Student: The target is small ribosomal subunit protein bS20, from the Terrabacteria group.

Target sequence: MANIKSQKKRALTNLKRQNAKAGQKSELKTAIKKVLLAVEAKDVEAATAAYNTANKCLDKAVVSHIKNNNYAARQKSRLAKAVNSIQK

Starting antibody Fv: VH: QVQLQQSGPRLVRPSQTLSLTCAISGDSVTNSDVDWSWIRQSPSRGLEWLGRTFYEGRWYNEYAVSVKSRITVNPDTSRNQFTLQLNSVTPEDTALYYCAREDPRISFGVFDYWGQGTLVTVSS VL: QSALTQPASVSGSPGQSITISCTGTSSDDGEYYLFTWYQQHPDKAPKVLLYYASTRASGVSSRFSGSKSGNTASLTISGLQAEDQADYHCSSLDVDILVVFGGGTKLTVL

Predicted complex (target, then binder):
Amino acid sequence: MANIKSQKKRALTNLKRQNAKAGQKSELKTAIKKVLLAVEAKDVEAATAAYNTANKCLDKAVVSHIKNNNYAARQKSRLAKAVNSIQK
Amino acid sequence: QVQLQQSGPRLVRPSQTLSLTCAISGDSVTNSDVDWSWIRQSPSRGLEWLGRTFYEGRWYNEYAVSVKSRITVNPDTSRNQFTLQLNSVTPEDTALYYCAREDPRISFGVFDYWGQGTLVTVSS
Amino acid sequence: QSALTQPASVSGSPGQSITISCTGTSSDDGEYYLFTWYQQHPDKAPKVLLYYASTRASGVSSRFSGSKSGNTASLTISGLQAEDQADYHCSSLDVDILVVFGGGTKLTVL
Repeated sequence: MANIKSQKKRALTNLKRQNAKAGQKSELKTAIKKVLLAVEAKDVEAATAAYNTANKCLDKAVVSHIKNNNYAARQKSRLAKAVNSIQK
Repeated sequence: QVQLQQSGPRLVRPSQTLSLTCAISGDSVTNSDVDWSWIRQSPSRGLEWLGRTFYEGRWYNEYAVSVKSRITVNPDTSRNQFTLQLNSVTPEDTALYYCAREDPRISFGVFDYWGQGTLVTVSS
Repeated sequence: QSALTQPASVSGSPGQSITISCTGTSSDDGEYYLFTWYQQHPDKAPKVLLYYASTRASGVSSRFSGSKSGNTASLTISGLQAEDQADYHCSSLDVDILVVFGGGTKLTVL
């Protein structure tokens, strides 16, 4: 009884973690997309807000082991440069 | 003012490593405002971006998916240059190779200075 | 393999307008951003014409204009001149800031 109940609890916990990771992956892609679209539109306010959101999504992705630190640091740098390119 | 001068062999045998060098004058390879890229051009595939190296507190590399398993782009700060190594070449790697400066201050994907081009033939 | 499709060739007579398209062909949604257009004359490296899909680079004639709708960018050259005979390339970025080029378009001025 206790072993079967513990196994069911672990399976439900693993499924919730898998669903949360899929949601964070999609949220990250959407956040990056919003930065690039705002930069193309030369909308500095939208680009800056979108960058702040993407920055948070990248941090979450590292904590959740969806992305590594190297990827996150690289993407933050690249997206910051993209936003800076339209602030002149 | 900024000039990119390429050097390297023009004939490479299949399965060997293609190596090219791009010497920079009028700028520094450590300039964190810009990226340093390799681009090739062939009649069958047109222009093809291969990869870049850039300095942002440390060195980063980014490579096109099509060559990621075979490519290395390295800076050489002491000689103010950067290199392309493409391993395990086939005749389909025959192309005109360019080095280029990418200036994200304008936009990513904008290459403002190009080397003279090196036609590399991969043949037995 | 190019992820951006351009027509292989286009032609027009002096004084006419022509449009060159550049369409993302990947099945992945929303992966084409920051379209850039280049002009390349024979034996020369490409020269940037437009970036941000529609912003002219310094020194580029107002005869060159650009637009974007979805994953398709368009370059329009009005008042065609003989010196416009060249190859035209588009590029874009994906969400990882990697660069992709189109296959190129040869423009012949008749």

All structures and binding effects discussed here are predicted, not measured.

Assume H:D35W/L:L34N were introduced, with H: and L: marking the binder's heavy and light chains, each numbered sequentially. Is binding predicted to drop?

Tutor: Yes, it's predicted to drop sharply. In the starting design, H:Asp35 in CDR-H1 forms a salt bridge with target Arg78, while L:Leu34 in CDR-L1 rests against target Val39 and Glu40. The mutant has no reliable docked structure. Losing either the charge pair or the nonpolar packing could be responsible.

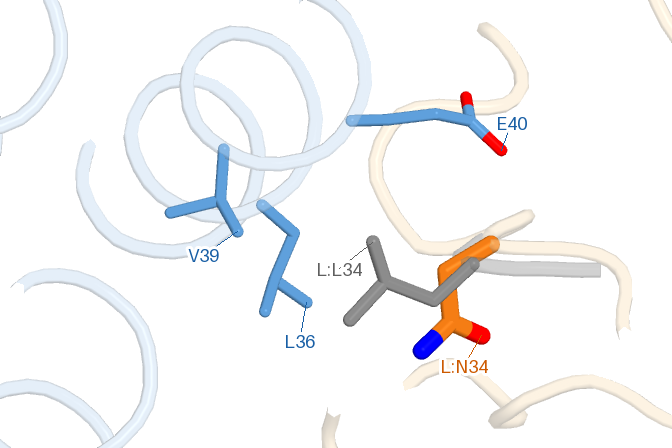
L:L34N, laid onto the earlier design's pose, with the old side chain gray, the new one orange and target Leu36, Val39 and Glu40 blue. In every panel, a dashed line is a polar contact in that particular model; the description keeps to bonds found in a majority of the models.

Student: Should I expect H:S32M/L:L34V to leave binding intact, or change it?

Tutor: Expect it to stay about intact, so the starting design is retained. H:Met32 in CDR-H1 keeps serine's hydrogen bond to target Lys81, which comes from the backbone. The shorter L:Val34 only grazes target Leu36 and Glu40, but L:Tyr52 gains packing against that glutamate and may compensate.

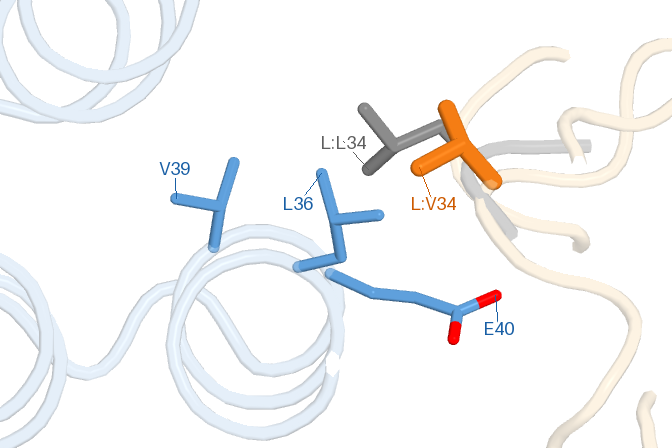
L:L34V beside target Leu36, Val39 and Glu40.

Student: Could H:F108D/L:Y52D give the binder a tighter hold?

Tutor: No, the predicted hold is looser. H:Phe108 in CDR-H3 lies against target Arg78, Lys81 and Ala82. L:Tyr52 in CDR-L2 covers target Val39, Lys42 and Ile86 and hydrogen-bonds to Ser85. The mutant can't be placed with confidence, but small, charged aspartates probably cannot cover the surfaces those rings do.

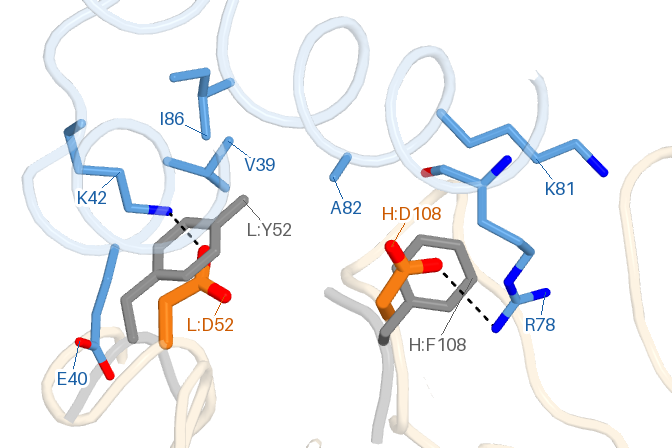
L:Y52D and H:F108D with target Val39, Lys42, Arg78, Lys81, Ala82 and Ile86.

Student: Assess whether H:F108E/L:Y33R damages binding.

Tutor: It does; predicted binding suffers badly, and no dependable pose emerges. L:Tyr33 in CDR-L1 normally sits on target Lys33, Leu36 and Leu37. Arginine would bring positive charge to a lysine and nonpolar leucines, a likely mismatch. The H:Phe108 ring disappears too, so the blame can't be divided.

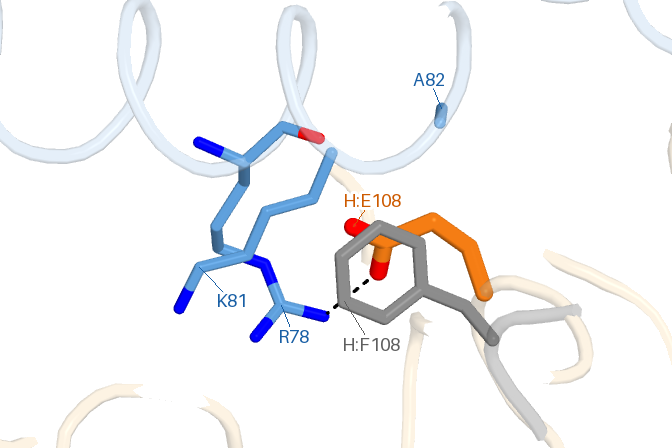
H:F108E near target Arg78, Lys81 and Ala82.

Student: Assume L:E31G were introduced. Is binding predicted to drop?

Tutor: No, it's predicted to rise, and this becomes the best design so far. L:Glu31 in CDR-L1 forms a salt bridge with target Lys29, whereas glycine makes no lasting contact. Elsewhere, H:Glu56 gains a salt bridge to target Arg78, and target Glu40 gains a backbone hydrogen bond from L:Phe35 and packing from L:Ala53. Glycine's flexibility may let the loop settle more favorably.

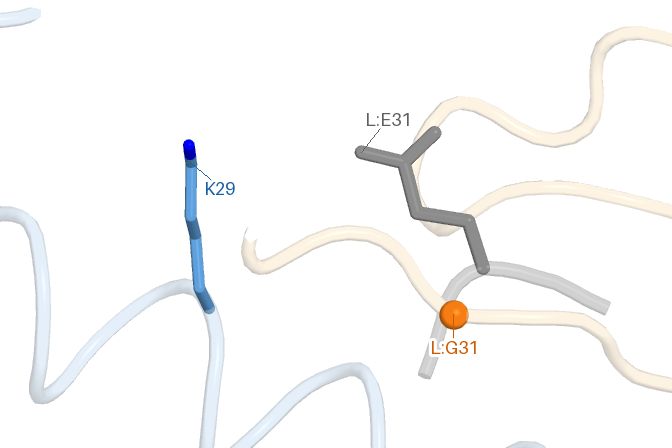
L:E31G beside target Lys29.

Student: With L:E31G carried forward, should I expect H:F108Y/L:Y33E to leave binding intact, or change it?

Tutor: Change it, much for the worse, according to the prediction, which finds no convincing bound arrangement. H:Tyr108 adds only a hydroxyl to the ring, while L:Glu33 puts a carboxylate where tyrosine covers target Leu36 and Leu37. The latter looks chemically harsher, though this pair doesn't isolate it.

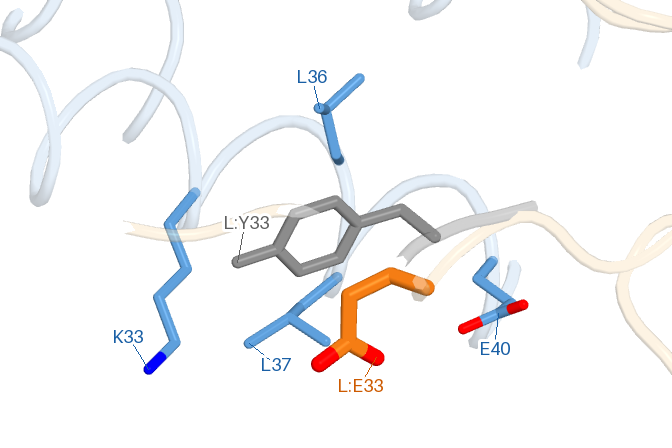
L:Y33E, laid onto the earlier design's pose, with target Lys33, Leu36, Leu37 and Glu40.

Student: Could L:L34Q tighten the hold on the target?

Tutor: No, the modelled hold is looser. L:Leu34 packs against target Val39 and Glu40, with a backbone hydrogen bond to the latter; glutamine merely brushes that area. H:Asp35 and H:Glu56 gain salt bridges to target Arg74, but H:Phe54 and H:Glu56 lose contacts with target Arg78, and H:Tyr60 loses its packing on Arg74. The site seems to prefer a nonpolar side chain.

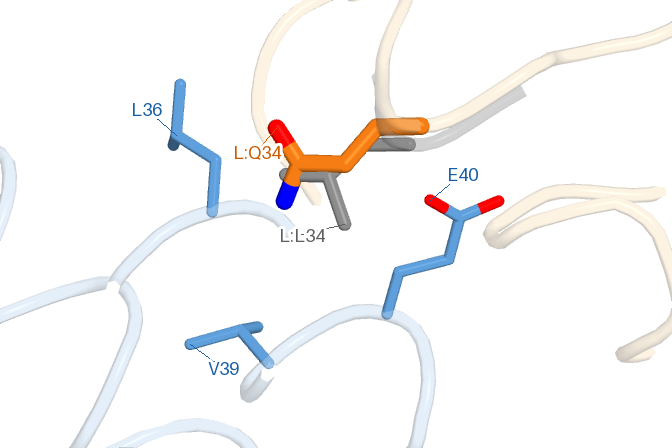
L:L34Q against target Leu36, Val39 and Glu40.

Student: Assess whether H:R58K/L:Y33K damages binding.

Tutor: It does; computed binding suffers severely, leaving no trustworthy pose. H:Arg58 in CDR-H2 hardly reaches target Asn70, and lysine preserves its charge. Suspicion therefore falls more on L:Lys33, which trades aromatic packing for a positive charge near the target's own Lys33, but that is an inference.

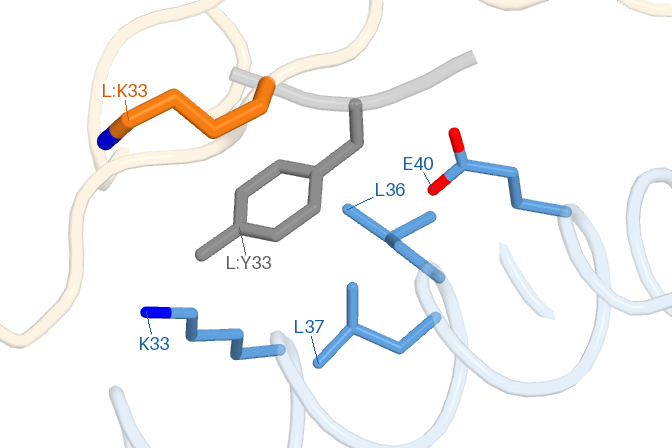
L:Y33K with target Lys33, Leu36, Leu37 and Glu40.

Student: Assume L:L34K/L:D96M were introduced. Is binding predicted to drop?

Tutor: Yes, it's predicted to drop steeply. Lysine puts a charge where L:Leu34 meets target Val39, and methionine cannot reproduce the hydrogen bond from L:Asp96 in CDR-L3 to target Tyr71. Nearby target Glu40 apparently doesn't rescue the lysine, although the mutant's placement is too uncertain to show any contacts.

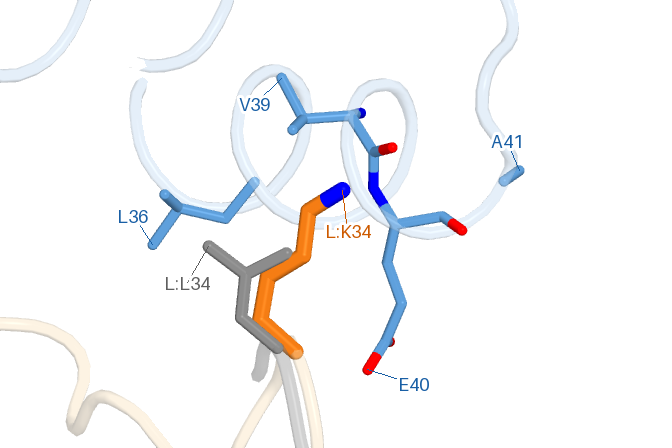
L:L34K, laid onto the earlier design's pose, with target Leu36, Val39, Glu40 and Ala41.

Student: Should I expect H:R52Y/H:F108K to leave binding intact, or change it?

Tutor: Predicted binding stays roughly intact, and neither replacement is kept. H:Arg52 in CDR-H2 sits near the like-charged target Arg78, whereas tyrosine packs against and hydrogen-bonds to target Arg74 and Arg78. H:Glu102 also gains a salt bridge to that Arg78. H:Lys108 still lies on target Arg78 and Ala82, but introduces a like-charge pairing of its own. Gains and costs may cancel.

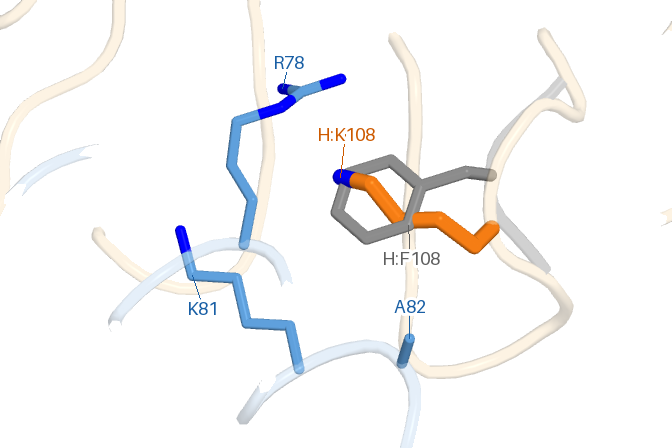
H:F108K beside target Arg78, Lys81 and Ala82.

Student: Could H:P104E/H:I106G give the binder a tighter hold?

Tutor: Yes, a tighter hold is predicted, making this the best design so far. In CDR-H3, H:Pro104 simply leans on target Lys81. Glutamate forms salt bridges with target Arg74, Arg78 and Lys81, while H:Gly106, like the isoleucine, only skims target Ser85. Matching this basic helix with an acid plausibly outweighs the contacts lost by H:Phe54, H:Glu56 and H:Tyr60, though glycine may contribute too.

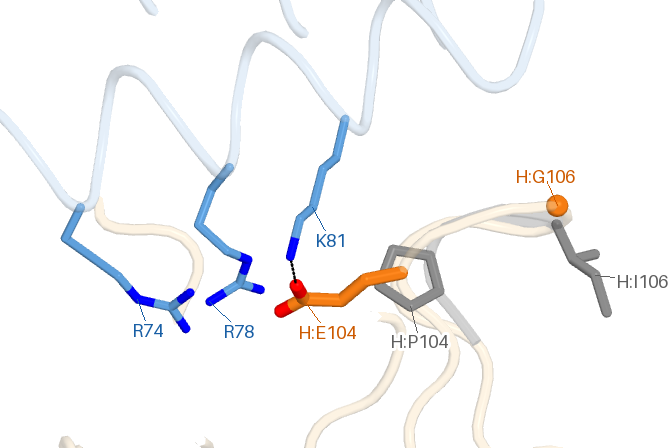
H:P104E and H:I106G with target Arg74, Arg78 and Lys81.

Student: Building on that, assess whether H:F54T/L:Y33L damages binding.

Tutor: It doesn't; predicted binding improves, and both replacements join the best design so far. H:Thr54 in CDR-H2 keeps phenylalanine's packing against target Arg74 and adds a hydrogen bond to it. L:Leu33 covers target Lys33, Leu36 and Leu37 as tyrosine does, so a ring seems unnecessary. L:Leu34 gains packing on target Leu36, and L:Val95 on target Lys29, although H:Glu104 loses its bridge to target Arg78. Either replacement could supply the benefit.

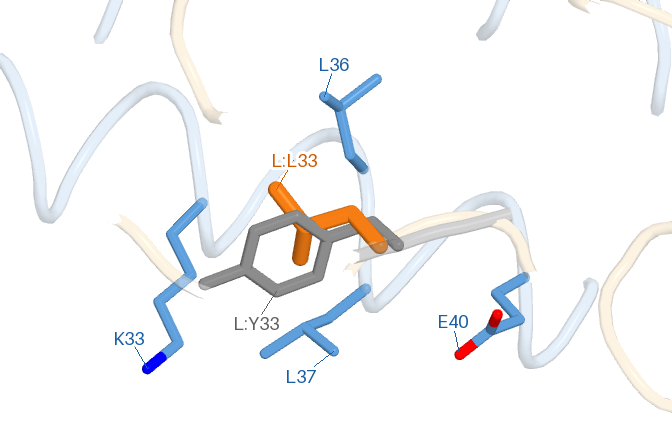
L:Y33L against target Lys33, Leu36, Leu37 and Glu40.

Student: Assume H:E104Y/H:G106F were introduced. Is binding predicted to drop?

Tutor: Yes, it's predicted to drop. H:Tyr104 still rests on target Lys81 but lacks glutamate's salt bridges to target Arg74 and Lys81. H:Phe106, for all its bulk, scarcely meets target Ser85. That supports the idea that the acid matters, without proving it.

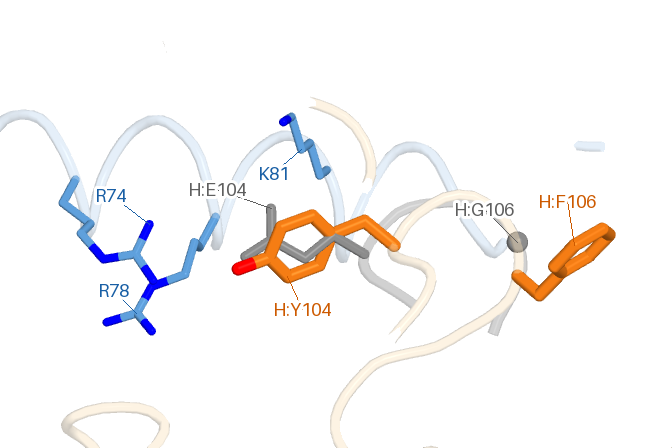
H:E104Y and H:G106F with target Arg74, Arg78 and Lys81.

Student: Should I expect L:D96G to leave binding intact, or change it?

Tutor: Expect a large change for the worse. L:Asp96 hydrogen-bonds to target Tyr71 and makes a backbone hydrogen bond with target Arg78. With glycine, no credible complex is predicted. This replacement stands alone, so the loss belongs to this position, perhaps through both the missing carboxylate and a floppier loop.

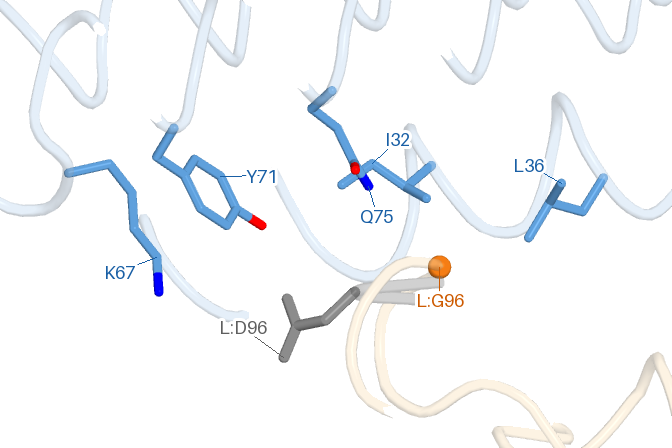
L:D96G among target Ile32, Leu36, Lys67, Tyr71 and Gln75.

Student: Could H:R58K/H:F108P tighten the hold?

Tutor: No, the computed hold loosens. H:Lys58 keeps the hydrogen bond that arginine now makes to target Asn70. H:Pro108 retains packing on target Ala82 but gives up Arg78 and Lys81, and the light chain loses some packing on target Val39 and Lys29. Proline's smaller surface and constrained backbone are the likelier cause.

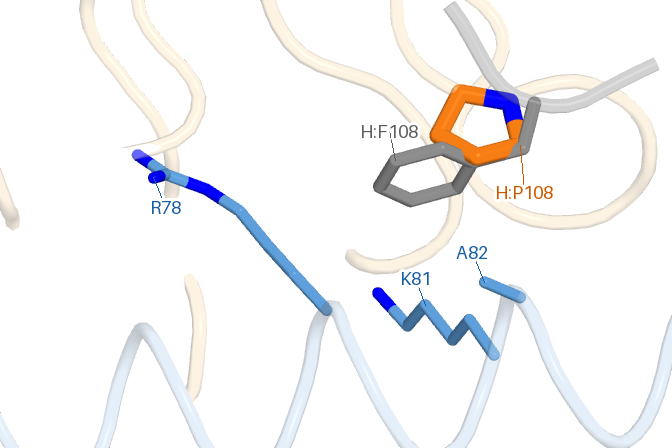
H:F108P near target Arg78, Lys81 and Ala82.

Student: Assess whether H:G106Y/L:L33Q damages binding.

Tutor: It does; predicted binding suffers greatly. H:Tyr106 remains at the fringe of target Ser85. L:Gln33 still meets target Leu36 and Leu37, but no longer Lys33. L:Val95 loses contacts with target Ile32 and Gln75, and H:Phe108 with target Lys81, while L:Asp96 picks up a backbone bond to that Gln75. A polar amide against leucines may be costly, or tyrosine may disturb CDR-H3.

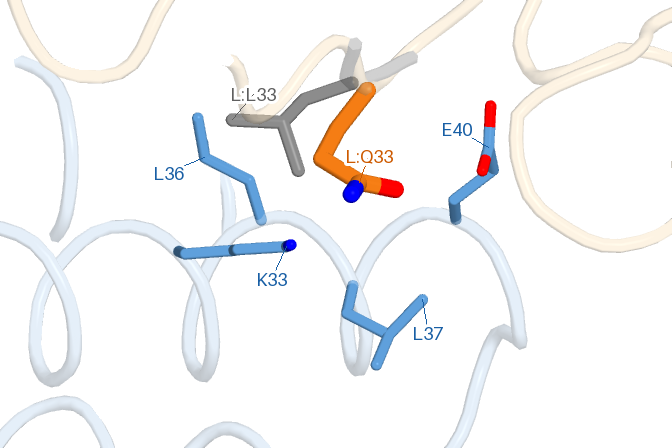
L:L33Q with target Lys33, Leu36, Leu37 and Glu40.

Student: Which design comes out best overall?

Tutor: The one carrying H:F54T/H:P104E/H:I106G and L:E31G/L:Y33L. It is predicted to bind far better than the start, with a confidently modelled interface.

Its sequence: VH: QVQLQQSGPRLVRPSQTLSLTCAISGDSVTNSDVDWSWIRQSPSRGLEWLGRTTYEGRWYNEYAVSVKSRITVNPDTSRNQFTLQLNSVTPEDTALYYCAREDERGSFGVFDYWGQGTLVTVSS VL: QSALTQPASVSGSPGQSITISCTGTSSDDGGYLLFTWYQQHPDKAPKVLLYYASTRASGVSSRFSGSKSGNTASLTISGLQAEDQADYHCSSLDVDILVVFGGGTKLTVL

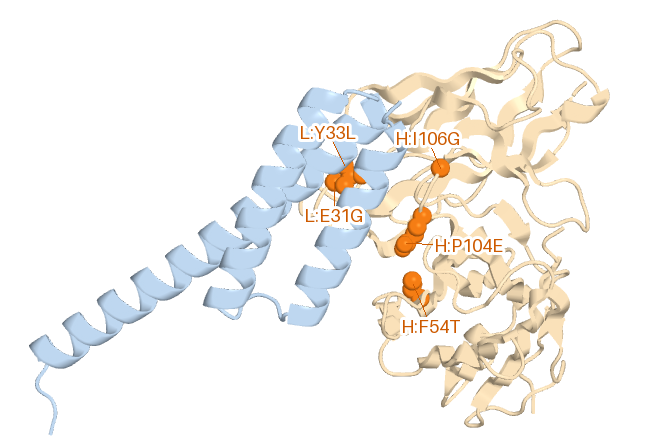
The whole final complex, with the target pale blue, the binder pale orange and side chains that differ from the start as orange spheres.

Student: What does this target want from a binder?

Tutor: The predictions favor acids and hydrogen-bonding groups facing target Arg74, Arg78 and Lys81. H:Glu104 serves this way alongside H:Asp35, H:Glu56 and H:Glu62, and H:Thr54 adds a hydrogen bond. H:Phe108 supplies broad packing on the same helix. The only mutant to replace it without a predicted loss pairs lysine there with H:R52Y.

Against target Leu36, Leu37 and Val39, they favor nonpolar side chains, namely L:Leu33 and L:Leu34, with L:Tyr52 packing alongside. They also favor keeping L:Asp96 for target Tyr71, and L:Gly31 over glutamate despite the lost salt bridge. Extra bulk in place of H:Gly106 shows no benefit.

They disfavor charged or amide side chains in place of those light-chain leucines, glycine in place of L:Asp96, and acids or proline in place of H:Phe108. Much of this rests on paired replacements, so the clearest single-position lessons are L:Gly31, L:Leu34 and L:Asp96.